# Shaping a minibinder for a YgjP-like protein

Our target is a YgjP-like metallopeptidase domain-containing protein from Lachnospiraceae.

Target sequence: MLTFPADMTVSQKQAFEKRYRQAAASYFPMRVSYYHQFTGGTYSRITIRGQHTRWGSCSSRGTLSFNWRLMMAPPKVLDYVVVHELCHLKHMDHSRNFWNAVAEVMPDYKEQKKWLKEHGMELFVLAT

Starting binder: SRRARLLKYFGGDREKLERFLRLDARVDRAYRKGETLAKISPDDLIFYYKNLYAFNAKEAAAR

Structure prediction before any mutation:
């Protein structure tokens, strides 16, 4: 069984990160494609990142980025971040219209948002 | 039943079905307890995510 990351070497952490980045590169495009049919908007590119400051982003040029650590979050939480960034294609701020768009696709989004607020820091077990 | 549809999805492969169901239950428990999936091996997580999304996509298309 795997031990907690505090017992892992730098090399082991890098190997896990590589595996998760490869998985994320496969799965995020699939989840984006699925939810895009409901959210609409236009995106040009999906990138996988490892920033410690955010789970995802949407640029004005339509680049969607996602943190590979989301592969260790429950599936509904991963999907919430996907929906969140997709909704930014039409609503660049966090207005009422933005949250209504999120709720239209994912009515229970507040549960996933709360999960990230309360437990998201725990996803950094492999990076530090 | 969902189990029966998953068995069909796995082409009758009972070992893959049981592996998936154990992971599905573990992921559900982790979500309810507010835990991450970091203690699940990368191989198991990749197997789980691949099949979860593929199965759900087939279910949505059948409706």
């Amino acid at each position: 069984m795997l031990t907690f990351p505090a017992d892992m070497t730098v090399s082991q952490k890098q190997a896990f990160e590589k595996r998760y980045r490869q998985a994320a590169a496969s799965y995020f495009p699939m989840r984006v494609s699925y939810y895009h049919q409901f959210t609409g908007g236009t995106y040009s590119r999906i990138t996988i990142r490892g920033q410690h400051t955010r789970w995802g982003s949407c640029s004005s040029r339509g680049t969607l980025s996602f943190n590979w650590r989301l592969m260790m979050a429950p599936p509904k939480v991963l999907d919430y971040v996907v929906v969140h960034e997709l909704c930014h294609l039409k609503h660049m701020d966090h207005s009422r219209n933005f949250w209504n768009a999120v709720a239209e696709v994912m009515p229970d989004y507040k549960e996933q948002k709360k999960w990230l607020k309360e437990h998201g820091m725990e996803l950094f077990v492999l990076a530090t | 039943s969902r189990r029966a549809r998953l068995l069909k999805y796995f082409g009758g492969d009972r070992e893959k079905l049981e592996r998936f169901l154990r992971l599905d239950a573990r992921v559900d428990r982790a979500y309810r307890k507010g835990e991450t999936l970091a203690k699940i091996s990368p191989d198991d997580l990749i197997f789980y995510y691949k099949n979860l999304y593929a199965f759900n996509a087939k279910e949505a298309a059948a409706r």

Every structure and outcome here reflects a computational model's view of the interface, not a laboratory measurement.

## The binder's third helix and the loop before it

We begin with P42K, D43W, I46L and Y53E, all in the binder's third helix. Pro42 rests on target Phe16 and Tyr20, and Asp43 forms a salt bridge with target Arg19. Ile46 meets target Ala23 and Tyr27, while Tyr53 lies against target Met30 and Arg31.

This variant is far less likely to bind, by the model, and cannot be placed reliably. Losing the salt bridge and charging two packing sites could both matter. The starting design remains our best so far, the incumbent.

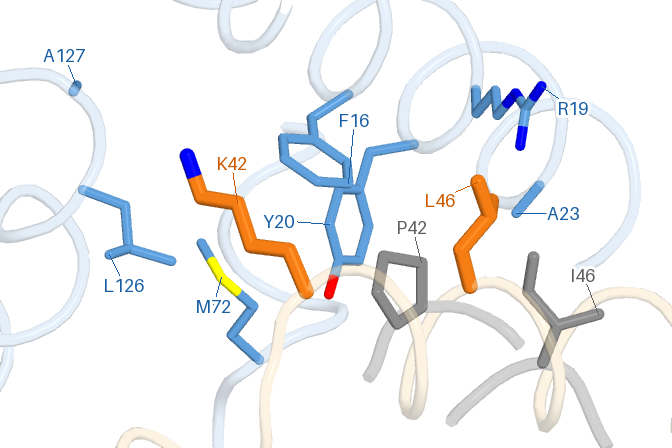
P42K and I46L near target Phe16, Arg19, Tyr20 and Ala23, with old side chains gray, new ones orange and target residues blue. These views use one predicted model apiece and draw its polar contacts as dashes; some don't hold up in repeat predictions, and the text doesn't count them.

Next, Y53F comes with three loop mutations: E35Y, T36W and K39F. Binder Glu35 grazes target Pro74 and Trp115, Thr36 leans on target Trp115, Glu122 and Leu123, and Lys39 meets target Phe4. The modelled interface deteriorates badly, leaving no trustworthy arrangement. The loop may not accommodate so much aromatic bulk, though we cannot single out a mutation.

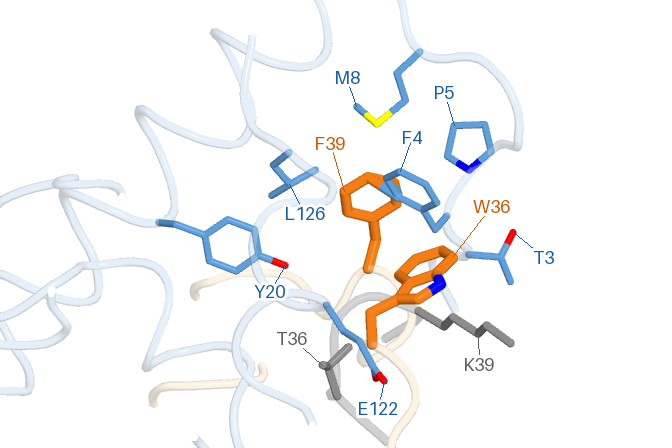
T36W and K39F with target Phe4, Tyr20 and Glu122.

Now take I46A alone, which trims the binder side chain lying on target Ala23. It is predicted to strengthen binding, and becomes the incumbent.

Ala46 only brushes target Arg19, Gln22 and Ala23, but the whole binder shifts. Its Ala30 and Tyr31 replace its Val27 against target Pro75, and its Thr36 reaches target Pro74, while Tyr31 gives up target Pro74 and Gln112. A small side chain plausibly lets the facing helices settle together more comfortably.

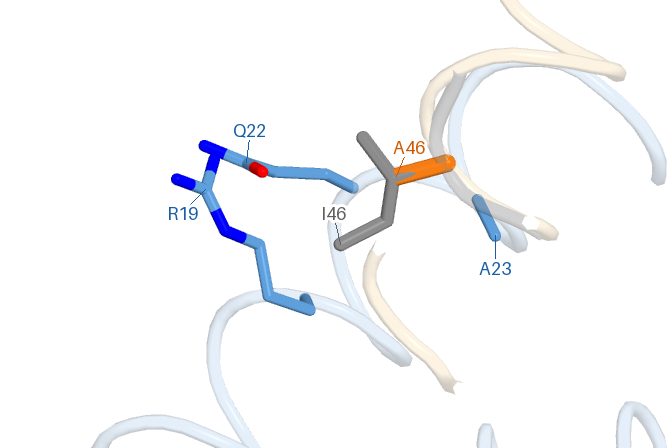
I46A opposite target Arg19, Gln22 and Ala23, with the old binder laid onto the new pose.

Keeping Ala46, we try A30M, Y31E, P42L and Y53M. Binder Ala30 and Tyr31, in the second helix, share target Pro75; Tyr31 also touches target Lys76 and hydrogen-bonds to Asp79. Pro42 now sits among target Phe16, Arg19 and Tyr20, and Tyr53 against target Met30. The set is expected to reduce affinity sharply. No dependable complex emerges, and any of these disturbed contacts could be responsible.

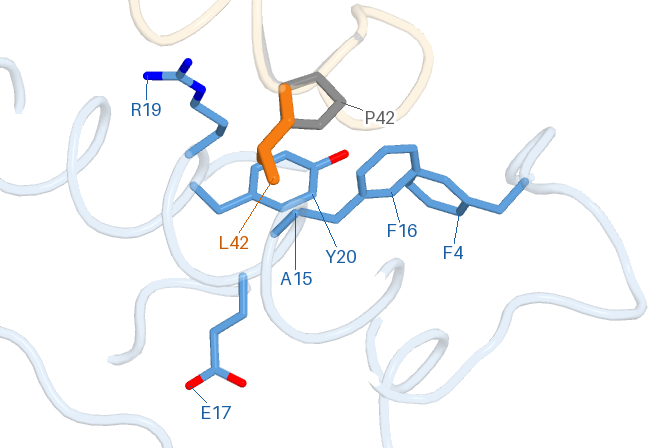
P42L near target Phe16, Arg19 and Tyr20, with the variant overlaid on the incumbent's pose.

What about P42Y by itself, against that same target patch? Binding is predicted to weaken greatly, and the binder's placement becomes uncertain. Proline is compact, stacks well on aromatic rings and restrains the backbone, so tyrosine may sacrifice both fit and local shape.

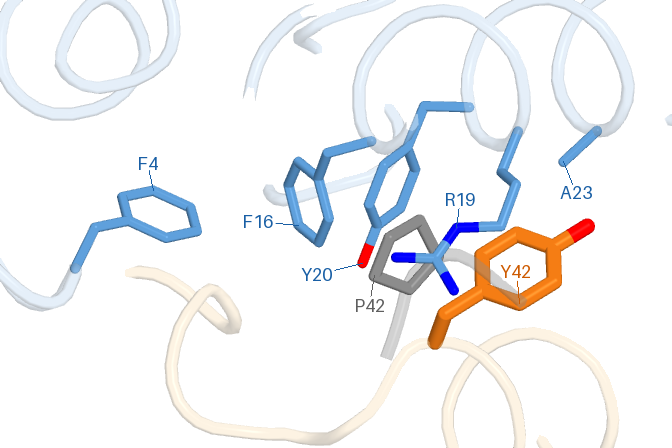
P42Y beside target Phe16, Arg19 and Tyr20.

## Around target Pro74 and the Ala23 helix

T36S removes a methyl group from the binder loop residue resting on target Pro74. By the model, this variant is less likely to bind. Ser36 still touches Pro74 and even adds a hydrogen bond to the backbone of target Met72. Threonine's branch may supply packing or loop stiffness that the new bond cannot repay.

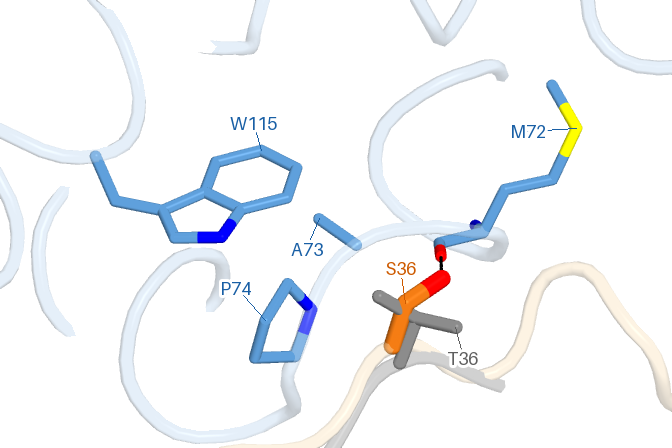
T36S with target Met72, Ala73 and Pro74.

In the third helix, Y49E replaces a binder ring nestled against target Tyr27 and Met71. Expected affinity falls steeply, with no credible bound arrangement. Glutamate probably offers too little nonpolar surface here, and its charge would be costly to bury.

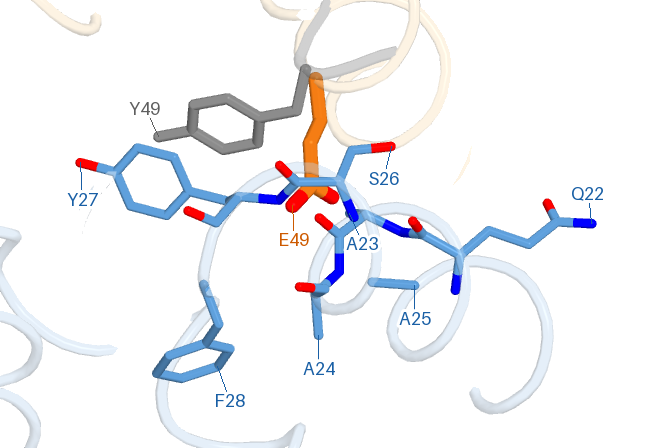
Y49E near target Ala23, Ser26 and Tyr27, overlaid on the incumbent's pose.

Next door, K50T changes a binder lysine that only skims target Ser26. The modelled interface deteriorates severely, and the binder has no clear seat. So faint a contact does not explain this, although threonine's poor fit to helices might contribute.

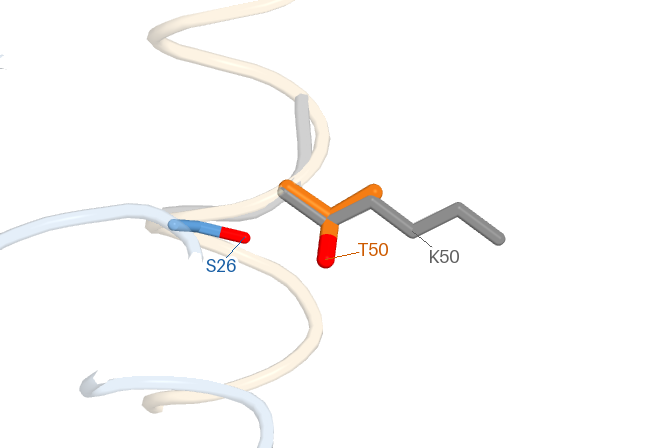
K50T beside target Ser26, overlaid on the incumbent's pose.

With A46W, we return to the binder alanine lightly touching target Arg19, Gln22 and Ala23. The mutation is predicted to weaken binding substantially. Notice that Trp46 makes fuller contact with those very residues, so more contact need not help. Alanine outperforms both isoleucine and tryptophan, suggesting that bulk here holds the helices apart.

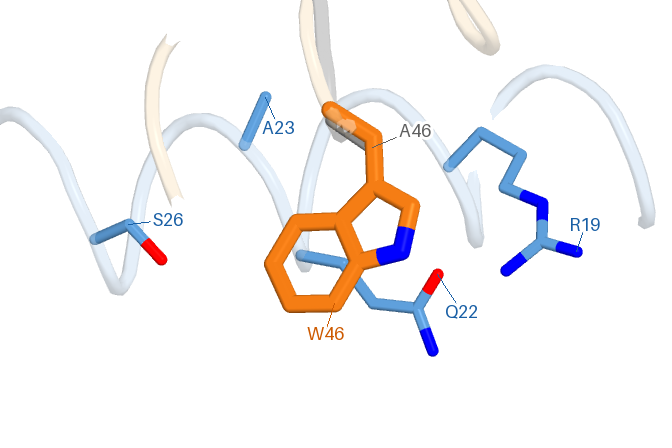
A46W facing target Arg19, Gln22, Ala23 and Ser26.

Back in the binder's loop, T36K puts lysine where threonine meets target Pro74. The model finds binding much less likely and offers no convincing placement. As with serine, losing a short, branched side chain may be the trouble, now compounded by length and charge.

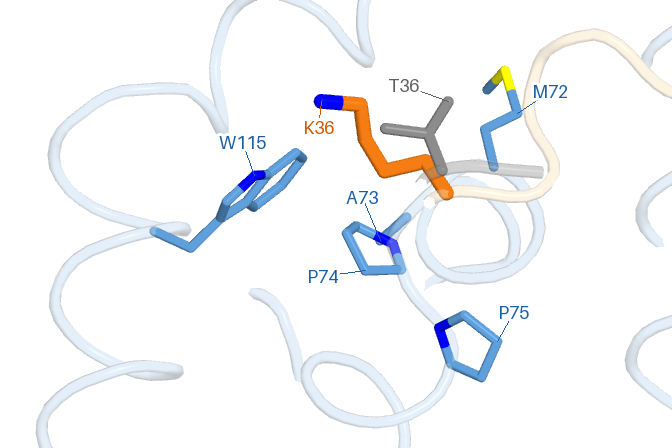
T36K near target Pro74 and Trp115, overlaid on the incumbent's pose.

## Facing target Pro75 and Met30

Y31W enlarges the binder ring that lies on target Pro75 and Lys76 and hydrogen-bonds to Asp79. It is expected to reduce affinity considerably.

Trp31 instead contacts target Pro74, Lys76, Glu111 and Trp115. The binder shifts and regains some starting contacts, while its Ala30 and Leu37 leave target Pro75 and its Thr36 leaves target Pro74. In this background, the larger ring seems to draw the binder into a less favorable position.

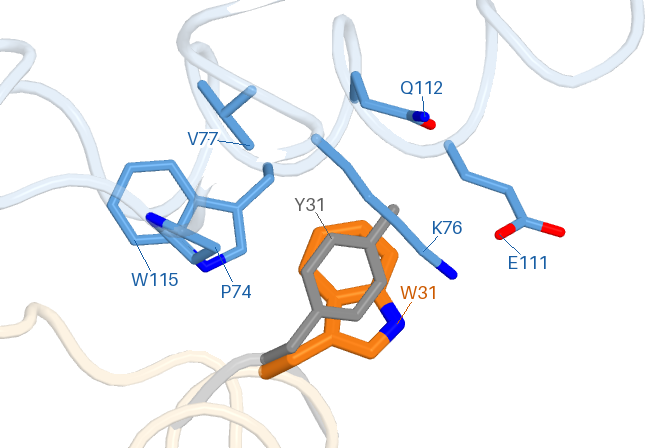
Y31W among target Pro74, Lys76, Glu111 and Trp115, with the old binder laid onto the new pose.

Y53R exchanges the binder tyrosine resting on target Met30 for arginine. The modelled interface improves, so our incumbent now carries I46A and Y53R.

Arg53 keeps target Met30, adds Ser26 and Pro29, and hydrogen-bonds to the backbone of Ala25. Elsewhere, binder Ala46 settles against target Ala23, and binder Tyr31 gains a hydrogen bond to target Arg31. Arginine likely suits this site because its long stem can pack while its tip reaches a backbone oxygen.

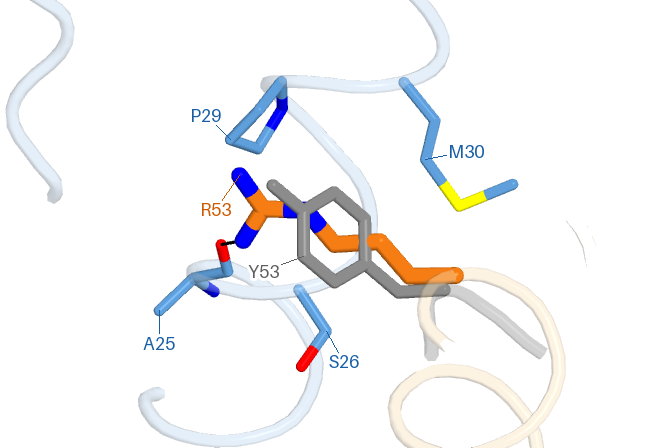
Y53R with target Ala25, Ser26, Pro29 and Met30.

## The binder's loop and its flanking helices

Consider L37A, K39R, P42N and R53Q together. Binder Leu37 touches target Pro75 and shares a backbone hydrogen bond with target Met72, while Lys39 just reaches target Leu2. Pro42 occupies the target's Phe16 patch, and Arg53 holds the contacts we just saw. Predicted binding weakens drastically, without a reliable complex to inspect. Several packing sites change at once, so the blame cannot be divided.

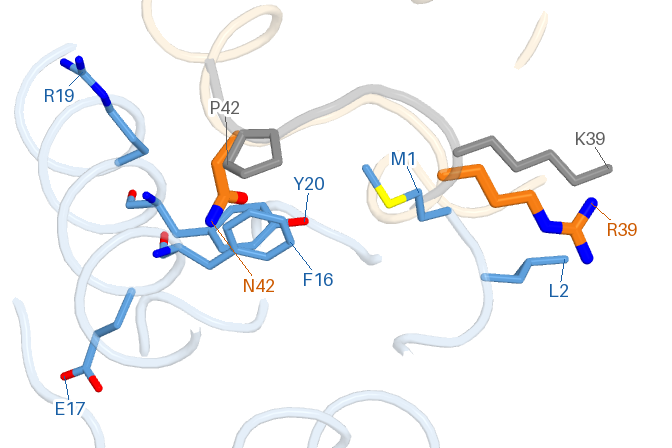
P42N and K39R near target Leu2, Phe16 and Tyr20, overlaid on the incumbent's pose.

E35Y now appears alone, at a binder loop position that grazes target Pro74 and Pro75. Expected affinity is essentially unchanged, and the incumbent stays. Tyr35 is just as peripheral, though binder Tyr31 loses its hydrogen bond to target Arg31. Position 35 probably contributes little to the interface.

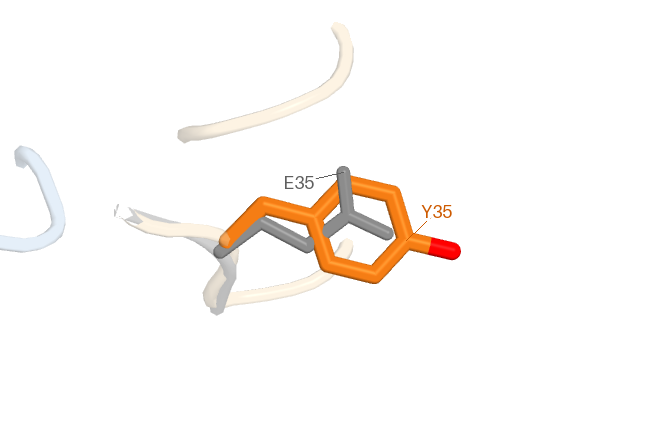
E35Y, with no target residue close enough to be drawn.

P42M offers a flexible, nonpolar side chain where the binder's proline meets target Phe16, Arg19 and Tyr20. The variant is far less likely to bind, by the model, and its position is unresolved. Taken with tyrosine, this suggests that hydrophobicity cannot substitute for proline's shape.

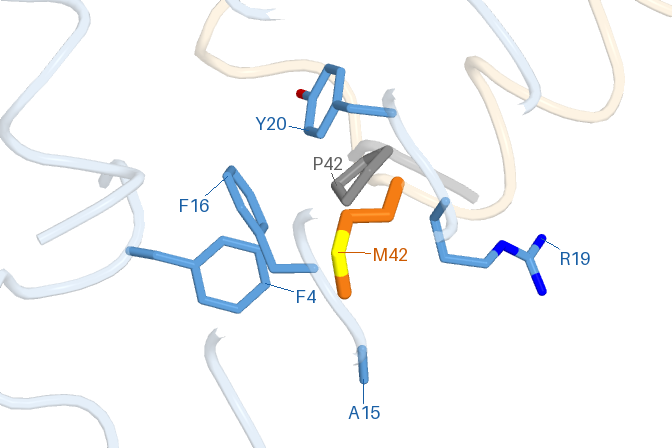
P42M beside target Phe16, Arg19 and Tyr20.

Now we combine D24E, Y31W, K50E and A57K. Binder Asp24 and Ala57, in the second and third helices, have no lasting target contact. Tyr31 touches target Pro75 and hydrogen-bonds to Arg31 and Asp79, while Lys50 skims target Ser26. This combination is expected to enhance affinity, and it becomes the incumbent.

Trp31 lies against target Pro75, Lys76 and Asp79. Glu50 brushes target Gln22 and Ser26, and binder Glu24 and Lys57 still make no consistent contact. Binder Thr36 gains target Ala73, and the backbone hydrogen bond of binder Leu37 moves from target Met72 to Ala73.

Remember that Y31W alone fared badly. Its new companions, or the Arg53 now present, may help the ring fit differently, but no single mutation can take the credit.

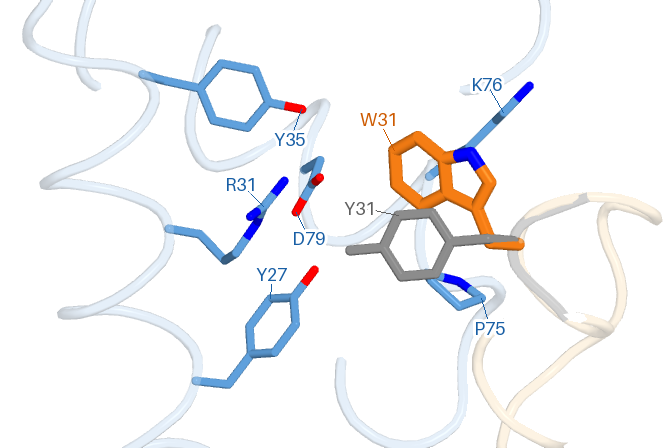
Y31W with target Arg31, Pro75, Lys76 and Asp79.

## The whole interface

That variant is our best overall, carrying D24E, Y31W, I46A, K50E, Y53R and A57K. Its interface is confidently predicted, and by the model it is far more likely to bind than the starting design.

Final binder: SRRARLLKYFGGDREKLERFLRLEARVDRAWRKGETLAKISPDDLAFYYENLRAFNKKEAAAR

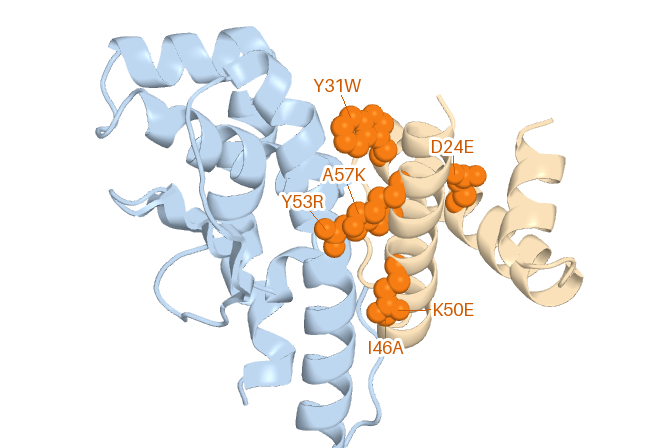
The final complex, with the target pale blue, the binder pale orange and side chains that differ from the start as orange spheres.

So what does this target want? Along the binder's third helix, the predictions favor a compact Pro42 against target Phe16, Arg19 and Tyr20, and a small Ala46 opposite target Ala23. They favor an aromatic Tyr49 on target Tyr27 and Met71, and a long, hydrogen-bonding Arg53 reaching past target Met30 to Ala25. Binder Asp43 retains its salt bridge to target Arg19, though it is never mutated alone.

Around target Pro74 and Pro75, they favor a short, branched Thr36 in the binder's loop. The best design also has binder Ala30 and Leu37 against Pro75, with the backbones of Leu37 and Ala38 bonded to target Ala73 and Met72. Binder position 31 is aromatic in every incumbent, but which ring suits it appears to depend on the rest of the sequence.

The predictions warn against replacing binder Pro42, adding bulk at 46, putting glutamate at 49, or using serine or lysine at 36. They also disfavor threonine at 50, a reminder that a position with little target contact is not necessarily free to change.